# Mutating a nanobody against a Francisella tularensis S4 domain

The surface this nanobody covers belongs to the S4 domain-containing protein of Francisella tularensis. It takes in a strand near the start of the chain, the loop and helix just after it, and a nearby acidic spot. The structures and binding effects below may be plausible, but all are computed and none is measured.

Target: SNRFHQNIIMHPKEAGKRIDVAINEHFEHFSRAQIQKWLKEGSITVNGRATKTKHIVLGDEEVEINIDLLPTNVLIDEDINLKINFEDDDIIVIDKPVNM

Starting nanobody: QVQLQESGGGLVQAGGSLRLSCTASGRTDSIYRMGWFRQAPGKEREFVATVFLRTGITDYADSVKGRFTISRDNAKNTVYLQMNSLKPEDTAVYYCAAINYGTLGRPYEPDYWGQGTQVTVSS

Co-folded model of the target and the binder:
């Protein structure tokens, strides 16, 4: 399975940041555009619910990321397109599995 | 890093009470929740109680609900487990545990453990 499933507990010191920025700081290998897309479609939830990309972190939120990784989503930012052409090595070595 | 030190264990007769303490030191501002686990001889370690340090919300294993109470003193970086109506089956080594803010491990595992304190309940 190519599932990426992680939970983050937001520290109160992160309060004031947009949720998409805060998530990106925890998972630098994903693009902010990918995170915004996943927030909009509900693949990333905050305290069990979908939320806006502009939501302001308060602290103590539980963020759940539960996504399937497909070759087209591994590194692709909607603003920066990285084409993956080889099916056996669709996963680019970025040190960690990346999301879909 | 965080260090956890338990105290308050001992021998008590069935029906009695005991209060455990756990004091955290080090980077205590990184701790999201603390709690207690126990391990009886020949058994796996099991969850007992937890408290979320900023909110005070608590949760308990079914086997101890109504008998045990977890509480916190954030000024002292200490949590307490008040154990009332003790039974011989409560005999175990009790471990303090803590979970940091940030990415949670999978499967769930506390980030820090104390060395444990023995509780023995005689009939």
């Amino acid at each position: 399975s190519n599932r990426f499933h992680q939970n983050i507990i937001m520290h109160p010191k992160e309060a004031g940041k947009r949720i998409d920025v805060a998530i990106n700081e925890h998972f630098e290998h994903f693009s902010r555009a990918q995170i915004q897309k996943w927030l909009k479609e509900g693949s990333i939830t905050v305290n069990g619910r979908a939320t806006k990309t502009k939501h302001i972190v308060l602290g103590d939120e539980e963020v759940e990321i539960n996504i399937d990784l497909l070759p087209t989503n591994v590194l692709i930012d909607e603003d920066i397109n990285l084409k993956i052409n080889f099916e056996d090595d669709d996963i680019i070595v970025i040190d960690k599995p990346v999301n879909m | 890093q965080v260090q956890l030190q338990e105290s308050g264990g001992g021998l008590v007769q069935a029906g009695g009470s005991l209060r455990l303490s756990c004091t955290a030191s080090g980077r205590t501002d990184s701790i999201y929740r603390m709690g207690w686990f126990r391990q009886a001889p020949g058994k796996e370690r099991e969850f007992v109680a937890t408290v979320f340090l900023r909110t005070g919300i608590t949760d308990y294993a079914d086997s101890v609900k109504g008998r045990f109470t977890i509480s916190r003193d954030n000024a002292k970086n200490t949590v307490y487990l008040q154990m009332n109506s003790l039974k011989p089956e409560d005999t175990a080594v009790y471990y303090c545990a803590a979970i940091n803010y940030g990415t949670l491990g999978r499967p769930y595992e506390p980030d820090y453990w104390g060395q444990g304190t023995q509780v023995t309940v005689s009939s």

Numbering runs sequentially along each chain, without an antibody scheme. Mutations are always in the binder, and each step is compared with the parent sequence, meaning the best design so far.

## Step 1: Y32D

Binder Y32, in CDR1, rests against target I9. The Y32D variant should bind much less tightly than the parent sequence, which stays as it is.

No reliable pose emerges. Aspartate offers I9 less nonpolar surface and puts a negative charge near target D60, a combination that probably hurts in this background.

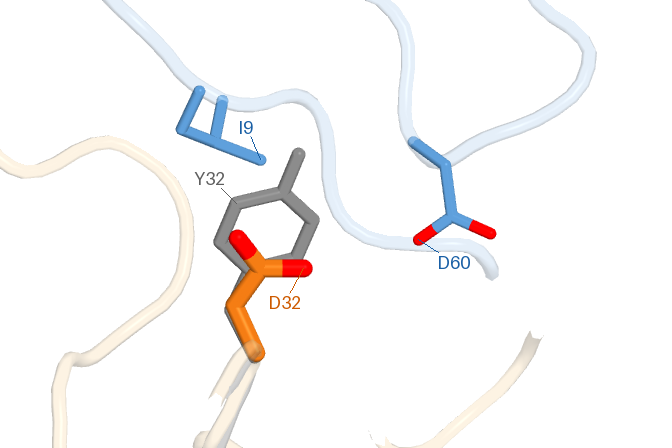
Y32D overlaid on the parent pose near I9 and D60, with the old side chain gray, the new one orange and target residues blue. The close-ups each come from a single predicted structure, whose polar contacts are dashed; the discussion ignores those that don't recur across predictions.

## Step 2: D29Y and G102L

In CDR1, D29 hydrogen-bonds to target H11 through a backbone contact and forms a salt bridge with K13. In CDR3, G102 pairs backbone to backbone with target I9. If the binder takes on both mutations, its predicted engagement is badly impaired, so neither is kept.

The complex cannot be modelled with confidence. Tyrosine gives up the charge pairing and leucine may crowd the strand, but this step cannot separate the two.

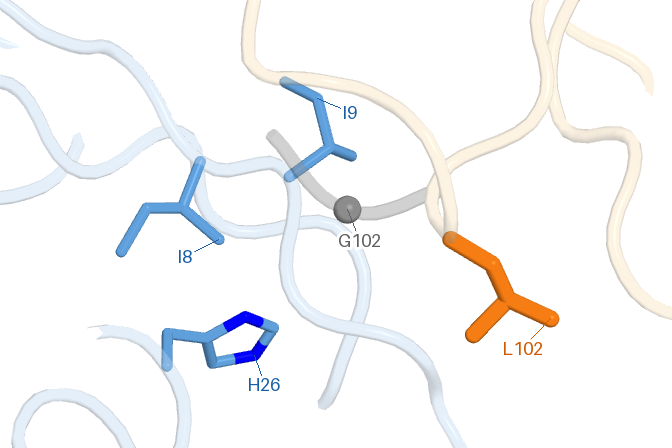
G102L overlaid on the parent pose beside target I8, I9 and H26.

## Step 3: Y32D and F52R

Y32 leans on target I9, while F52 in CDR2 has no lasting target contact. Under Y32D and F52R, the predicted affinity moves upward, and the pair becomes part of the parent sequence.

R52 forms a salt bridge with target E62 and a hydrogen bond to the D60 backbone. D32 still touches I9, though it sits near the like charge of D60. Elsewhere, binder R33 pairs with E62 and T103 meets target F27. Since Y32D alone fares badly, F52R makes the difference, probably by bringing positive charge to an acidic patch. Whether F52R would do better alone is untested.

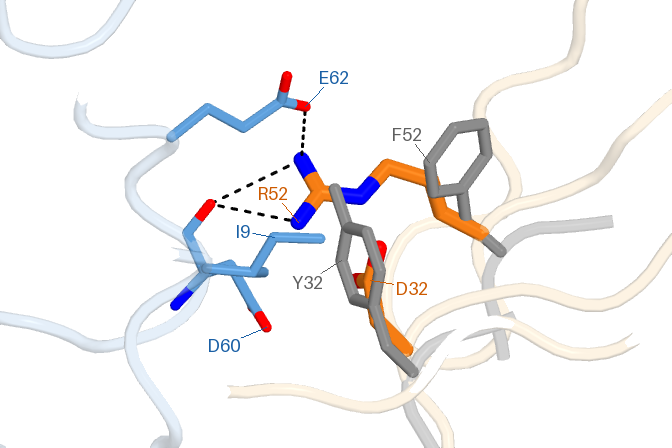
Y32D and F52R with target I9, D60 and E62.

## Step 4: G102M

G102 holds the CDR3 backbone against that of target I9. The G102M variant is predicted to bind far worse and is dropped.

It has no dependable pose. Backbone pairing requires a close approach, and even a flexible side chain like methionine may get in the way.

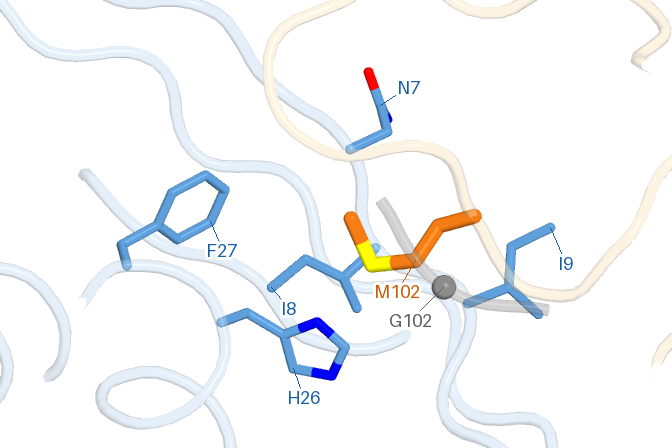
G102M overlaid on the parent pose among target N7, I8, I9, H26 and F27.

## Step 5: R54T

R54, in CDR2, lies against target P12 and forms a salt bridge with D60. The calculations indicate that R54T strongly disfavors complex formation, so arginine stays.

The binder's placement becomes uncertain. Threonine is short and neutral, so it likely loses both the reach to P12 and the attraction to D60.

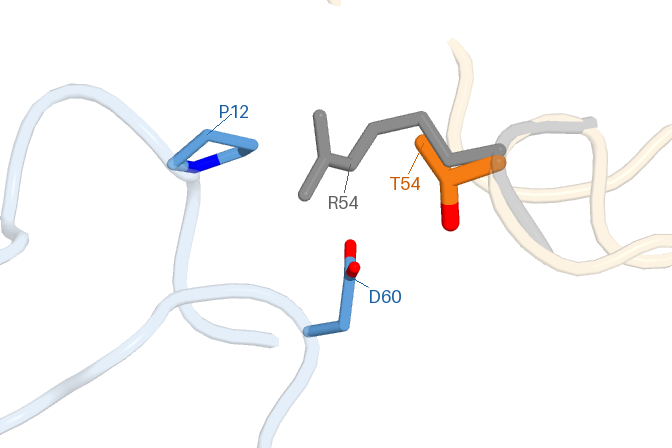
R54T overlaid on the parent pose near target P12 and D60.

## Step 6: L104I

L104, in CDR3, shares a backbone hydrogen bond with target N7 and nestles against N7 and I9. The L104I variant should bind more tightly than the parent sequence, and it is carried forward.

I104 keeps the same contacts. Nearby, binder R106 touches and hydrogen-bonds to target H5, and Y108 gains a hydrogen bond to N7. Beta-branched residues favor an extended backbone, so isoleucine may steady this stretch along the target strand.

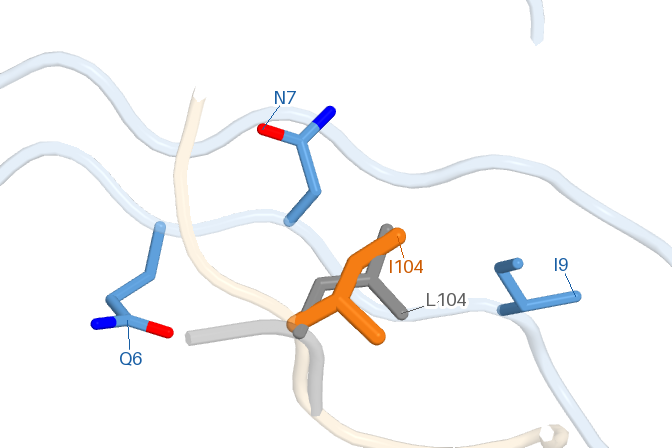
L104I beside target Q6, N7 and I9.

## Step 7: G102L

G102, the backbone partner of target I9, now changes to leucine with no accompanying mutation. If the binder takes on G102L, its engagement is expected to suffer severely, and the parent sequence stands.

No convincing complex forms in the model. Leucine probably lacks room here, which could account for step 2 without any contribution from D29Y.

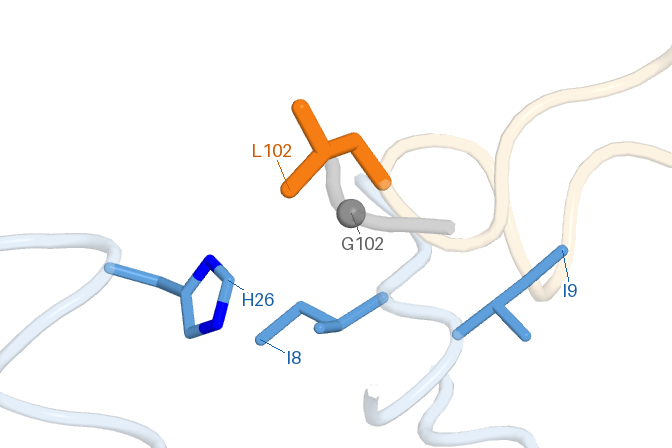
G102L superimposed on the parent pose next to target I8, I9 and H26.

## Step 8: R52S

R52 lies across target D60 and E62, hydrogen-bonding to the backbone of the first and pairing with the charge of the second. Under R52S, the computed affinity falls sharply, so R52 remains.

The pose is unresolved. Serine is too short and lacks the charge to replace arginine, and it may leave the repulsion between binder D32 and target D60 uncompensated.

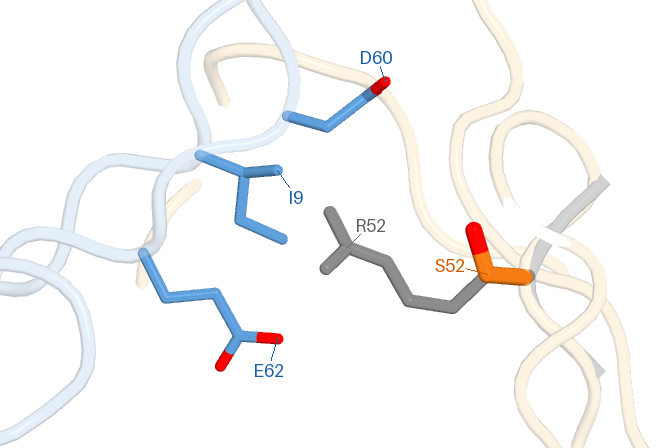
R52S overlaid on the parent pose with target I9, D60 and E62.

## Step 9: R52S and R54F

These CDR2 arginines form salt bridges with target E62 and D60 respectively, and R54 also touches P12. The double variant is predicted to bind much worse and is set aside.

It yields no trustworthy pose. Phenylalanine could in principle stack on proline, but there is no sign of rescue. R52S is already damaging alone, so the cost of R54F is unknown.

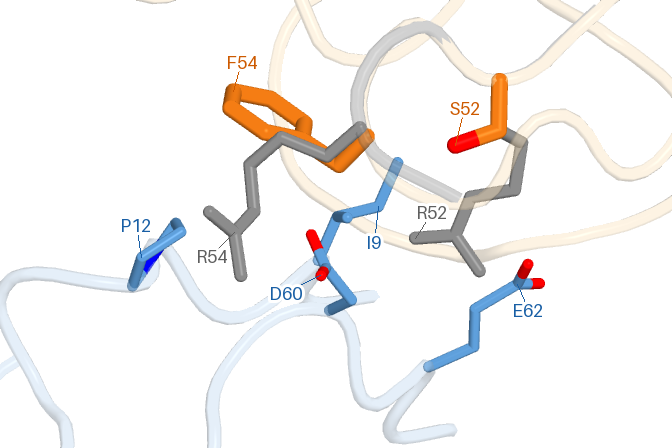
R52S and R54F overlaid on the parent pose near target I9, P12, D60 and E62.

## Step 10: R54K and G102I

R54 spans target P12 and D60, and G102 bonds to the I9 backbone. The calculations indicate that this pair heavily disfavors the complex, and neither mutation is retained.

The docking is uncertain. Lysine preserves the charge, while isoleucine adds bulk where methionine and leucine fare poorly. G102I is the likelier cause, but neither is tested alone.

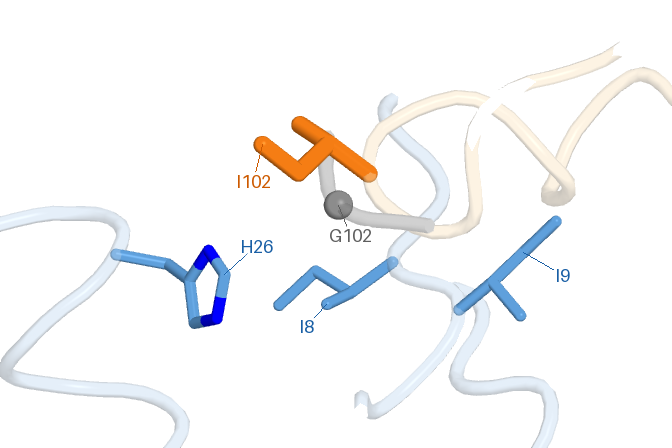
G102I overlaid on the parent pose beside target I8, I9 and H26.

## Step 11: G102F

Here an aromatic ring replaces the glycine that pairs with target I9. The G102F variant should bind far less tightly than the parent sequence, so glycine stays.

Again there is no settled pose. A rigid ring probably keeps the backbones apart, although the loop may also need a conformation that glycine adopts more easily.

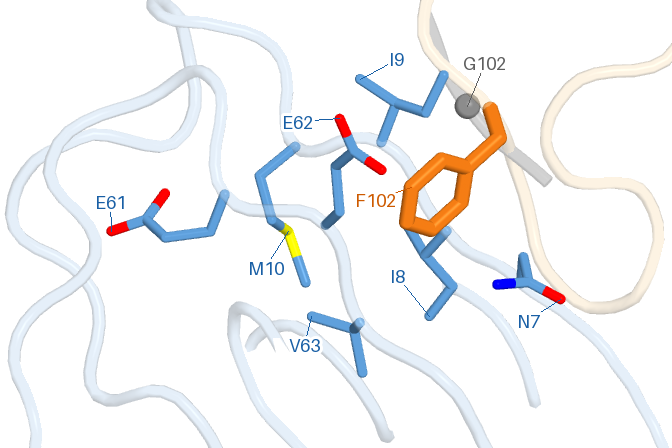
G102F overlaid on the parent pose amid target N7 to M10 and E61 to V63.

## Step 12: D32G

D32 touches target I9 and sits close to the negative charge of D60. If the binder takes on D32G, its engagement will likely be greatly impaired, and the mutation is discarded.

No firm pose is found, even though the repulsion is gone. Tyrosine and aspartate can each contact I9 in a suitable background, whereas glycine has no side chain to offer and may also loosen CDR1.

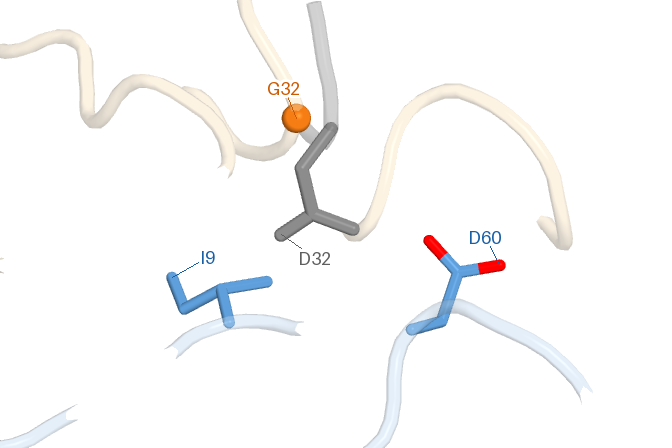
D32G with target I9 and D60.

## Step 13: Y101S

Y101, in CDR3, lies along target I9, M10, H11 and P12 and hydrogen-bonds to D60. Under Y101S, the modelled affinity drops steeply, leaving the parent sequence unchanged.

The binder cannot be placed reliably. Serine keeps a hydroxyl, but it presumably can neither cover that surface nor reach D60.

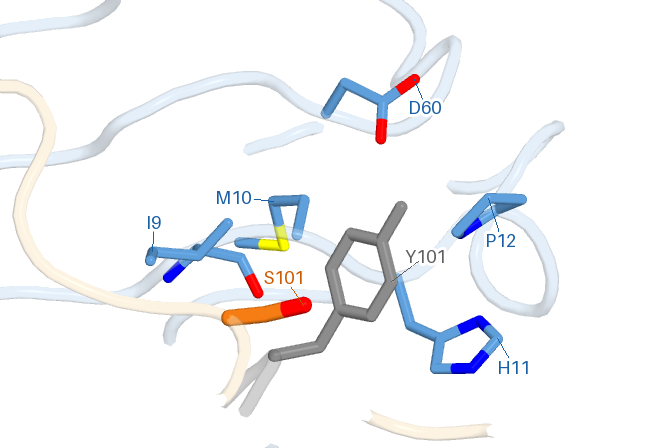
Y101S overlaid on the parent pose near target I9 to P12 and D60.

## Step 14: Y101R

The same tyrosine, linking target D60 with the stretch from I9 to P12, now becomes arginine. The Y101R variant is expected to bind far worse and is not adopted.

It too lacks a credible pose. Arginine is long and complements D60 in charge, so together with the serine result this suggests that the flat aromatic ring matters.

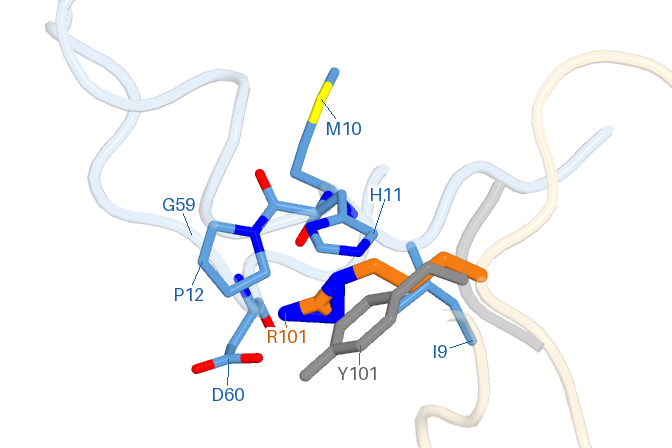
Y101R overlaid on the parent pose near target I9 to P12, G59 and D60.

## Step 15: P107N

P107, in CDR3, makes no persistent contact with the target. The calculations indicate that P107N strongly favors complex formation, and it joins the parent sequence.

N107 makes no steady contact either. Binder G105 gains a backbone hydrogen bond to target N7, while the hydrogen bonds from R106 to H5 and from Y108 to N7 disappear. That trade hardly explains so large a gain. Removing proline's constraint may let the loop settle better along the strand.

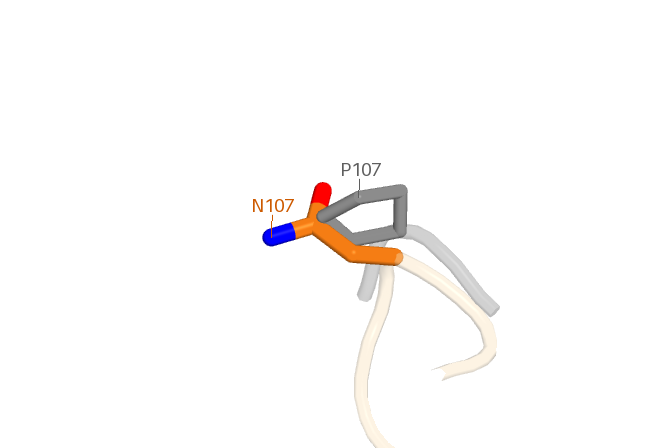
P107N, with no target residue close enough to be drawn.

## Step 16: Y108F

Y108, in CDR3, now rests on target N7 and hydrogen-bonds to E62. The Y108F variant should bind about as well as the parent sequence, which keeps its tyrosine.

F108 retains the N7 contact and loses the hydrogen bond. The hydroxyl seems to add little, perhaps because binder R33 and R52 already engage E62.

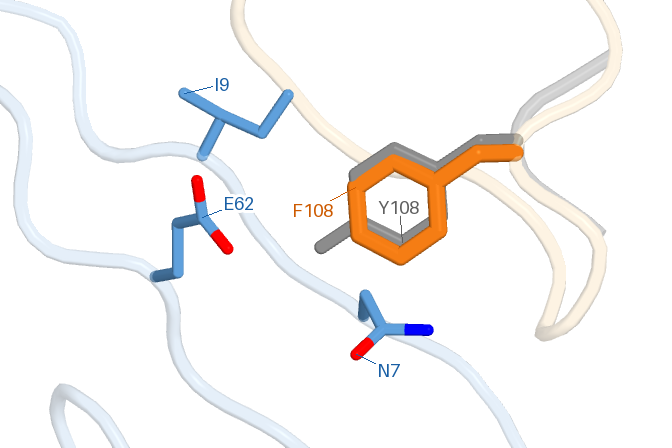
Y108F with target N7, I9 and E62.

## Step 17: R54Q and G102V

R54 contacts target P12 and forms a salt bridge with D60, while G102 pairs with the I9 backbone. If the binder takes on both mutations, its predicted engagement is much weaker, so neither is carried forward.

No clear pose results. Glutamine removes the charge and valine adds branching beside the strand, and either could be responsible.

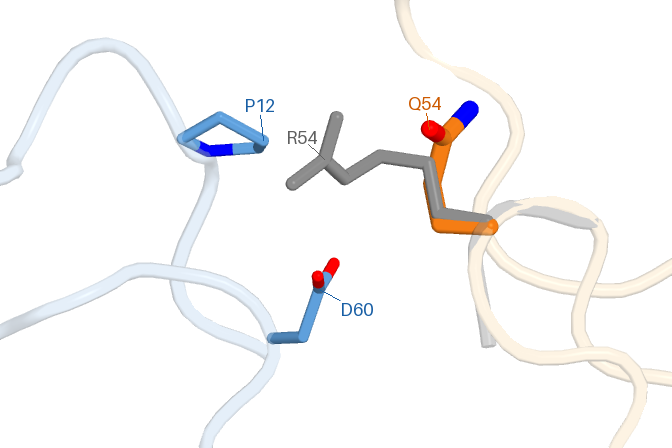
R54Q overlaid on the parent pose near target P12 and D60.

## What this target wants from a binder

The best design carries Y32D, F52R, L104I and P107N. It has a confidently modelled interface and is predicted to bind far better than the starting nanobody.

Final nanobody: QVQLQESGGGLVQAGGSLRLSCTASGRTDSIDRMGWFRQAPGKEREFVATVRLRTGITDYADSVKGRFTISRDNAKNTVYLQMNSLKPEDTAVYYCAAINYGTIGRNYEPDYWGQGTQVTVSS

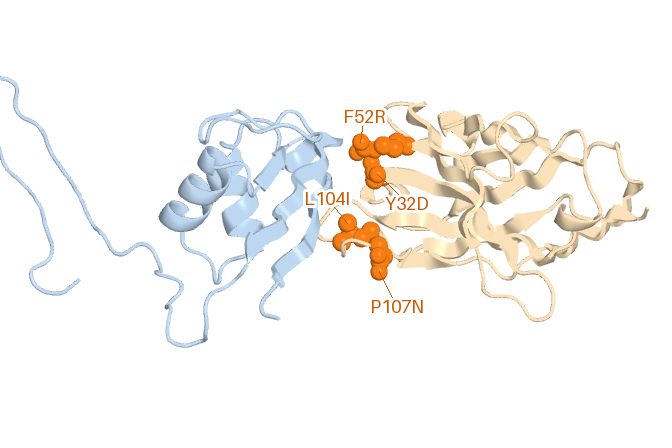
The final complex, with the target pale blue, the binder pale orange and the changed side chains as orange spheres.

The predictions favor a CDR3 that runs closely along the target strand, with backbone hydrogen bonds from G102 to I9 and from I104 and G105 to N7. That means glycine at binder position 102, isoleucine over leucine at 104, and asparagine over proline at 107, even though that last residue has no steady contact. Tyrosine at 101 covers target I9 to P12 and reaches D60, while either tyrosine or phenylalanine serves at 108.

On the acidic patch, the predictions favor long, positive side chains: binder R33 and R52 for target E62, and R54 for D60. Position 32 seems to need a side chain against target I9, with aspartate tolerated only alongside R52 among the variants tried.

The changes they disfavor are added bulk at 102, loss of the ring at 101, short neutral residues at 52 or 54, and glycine at 32.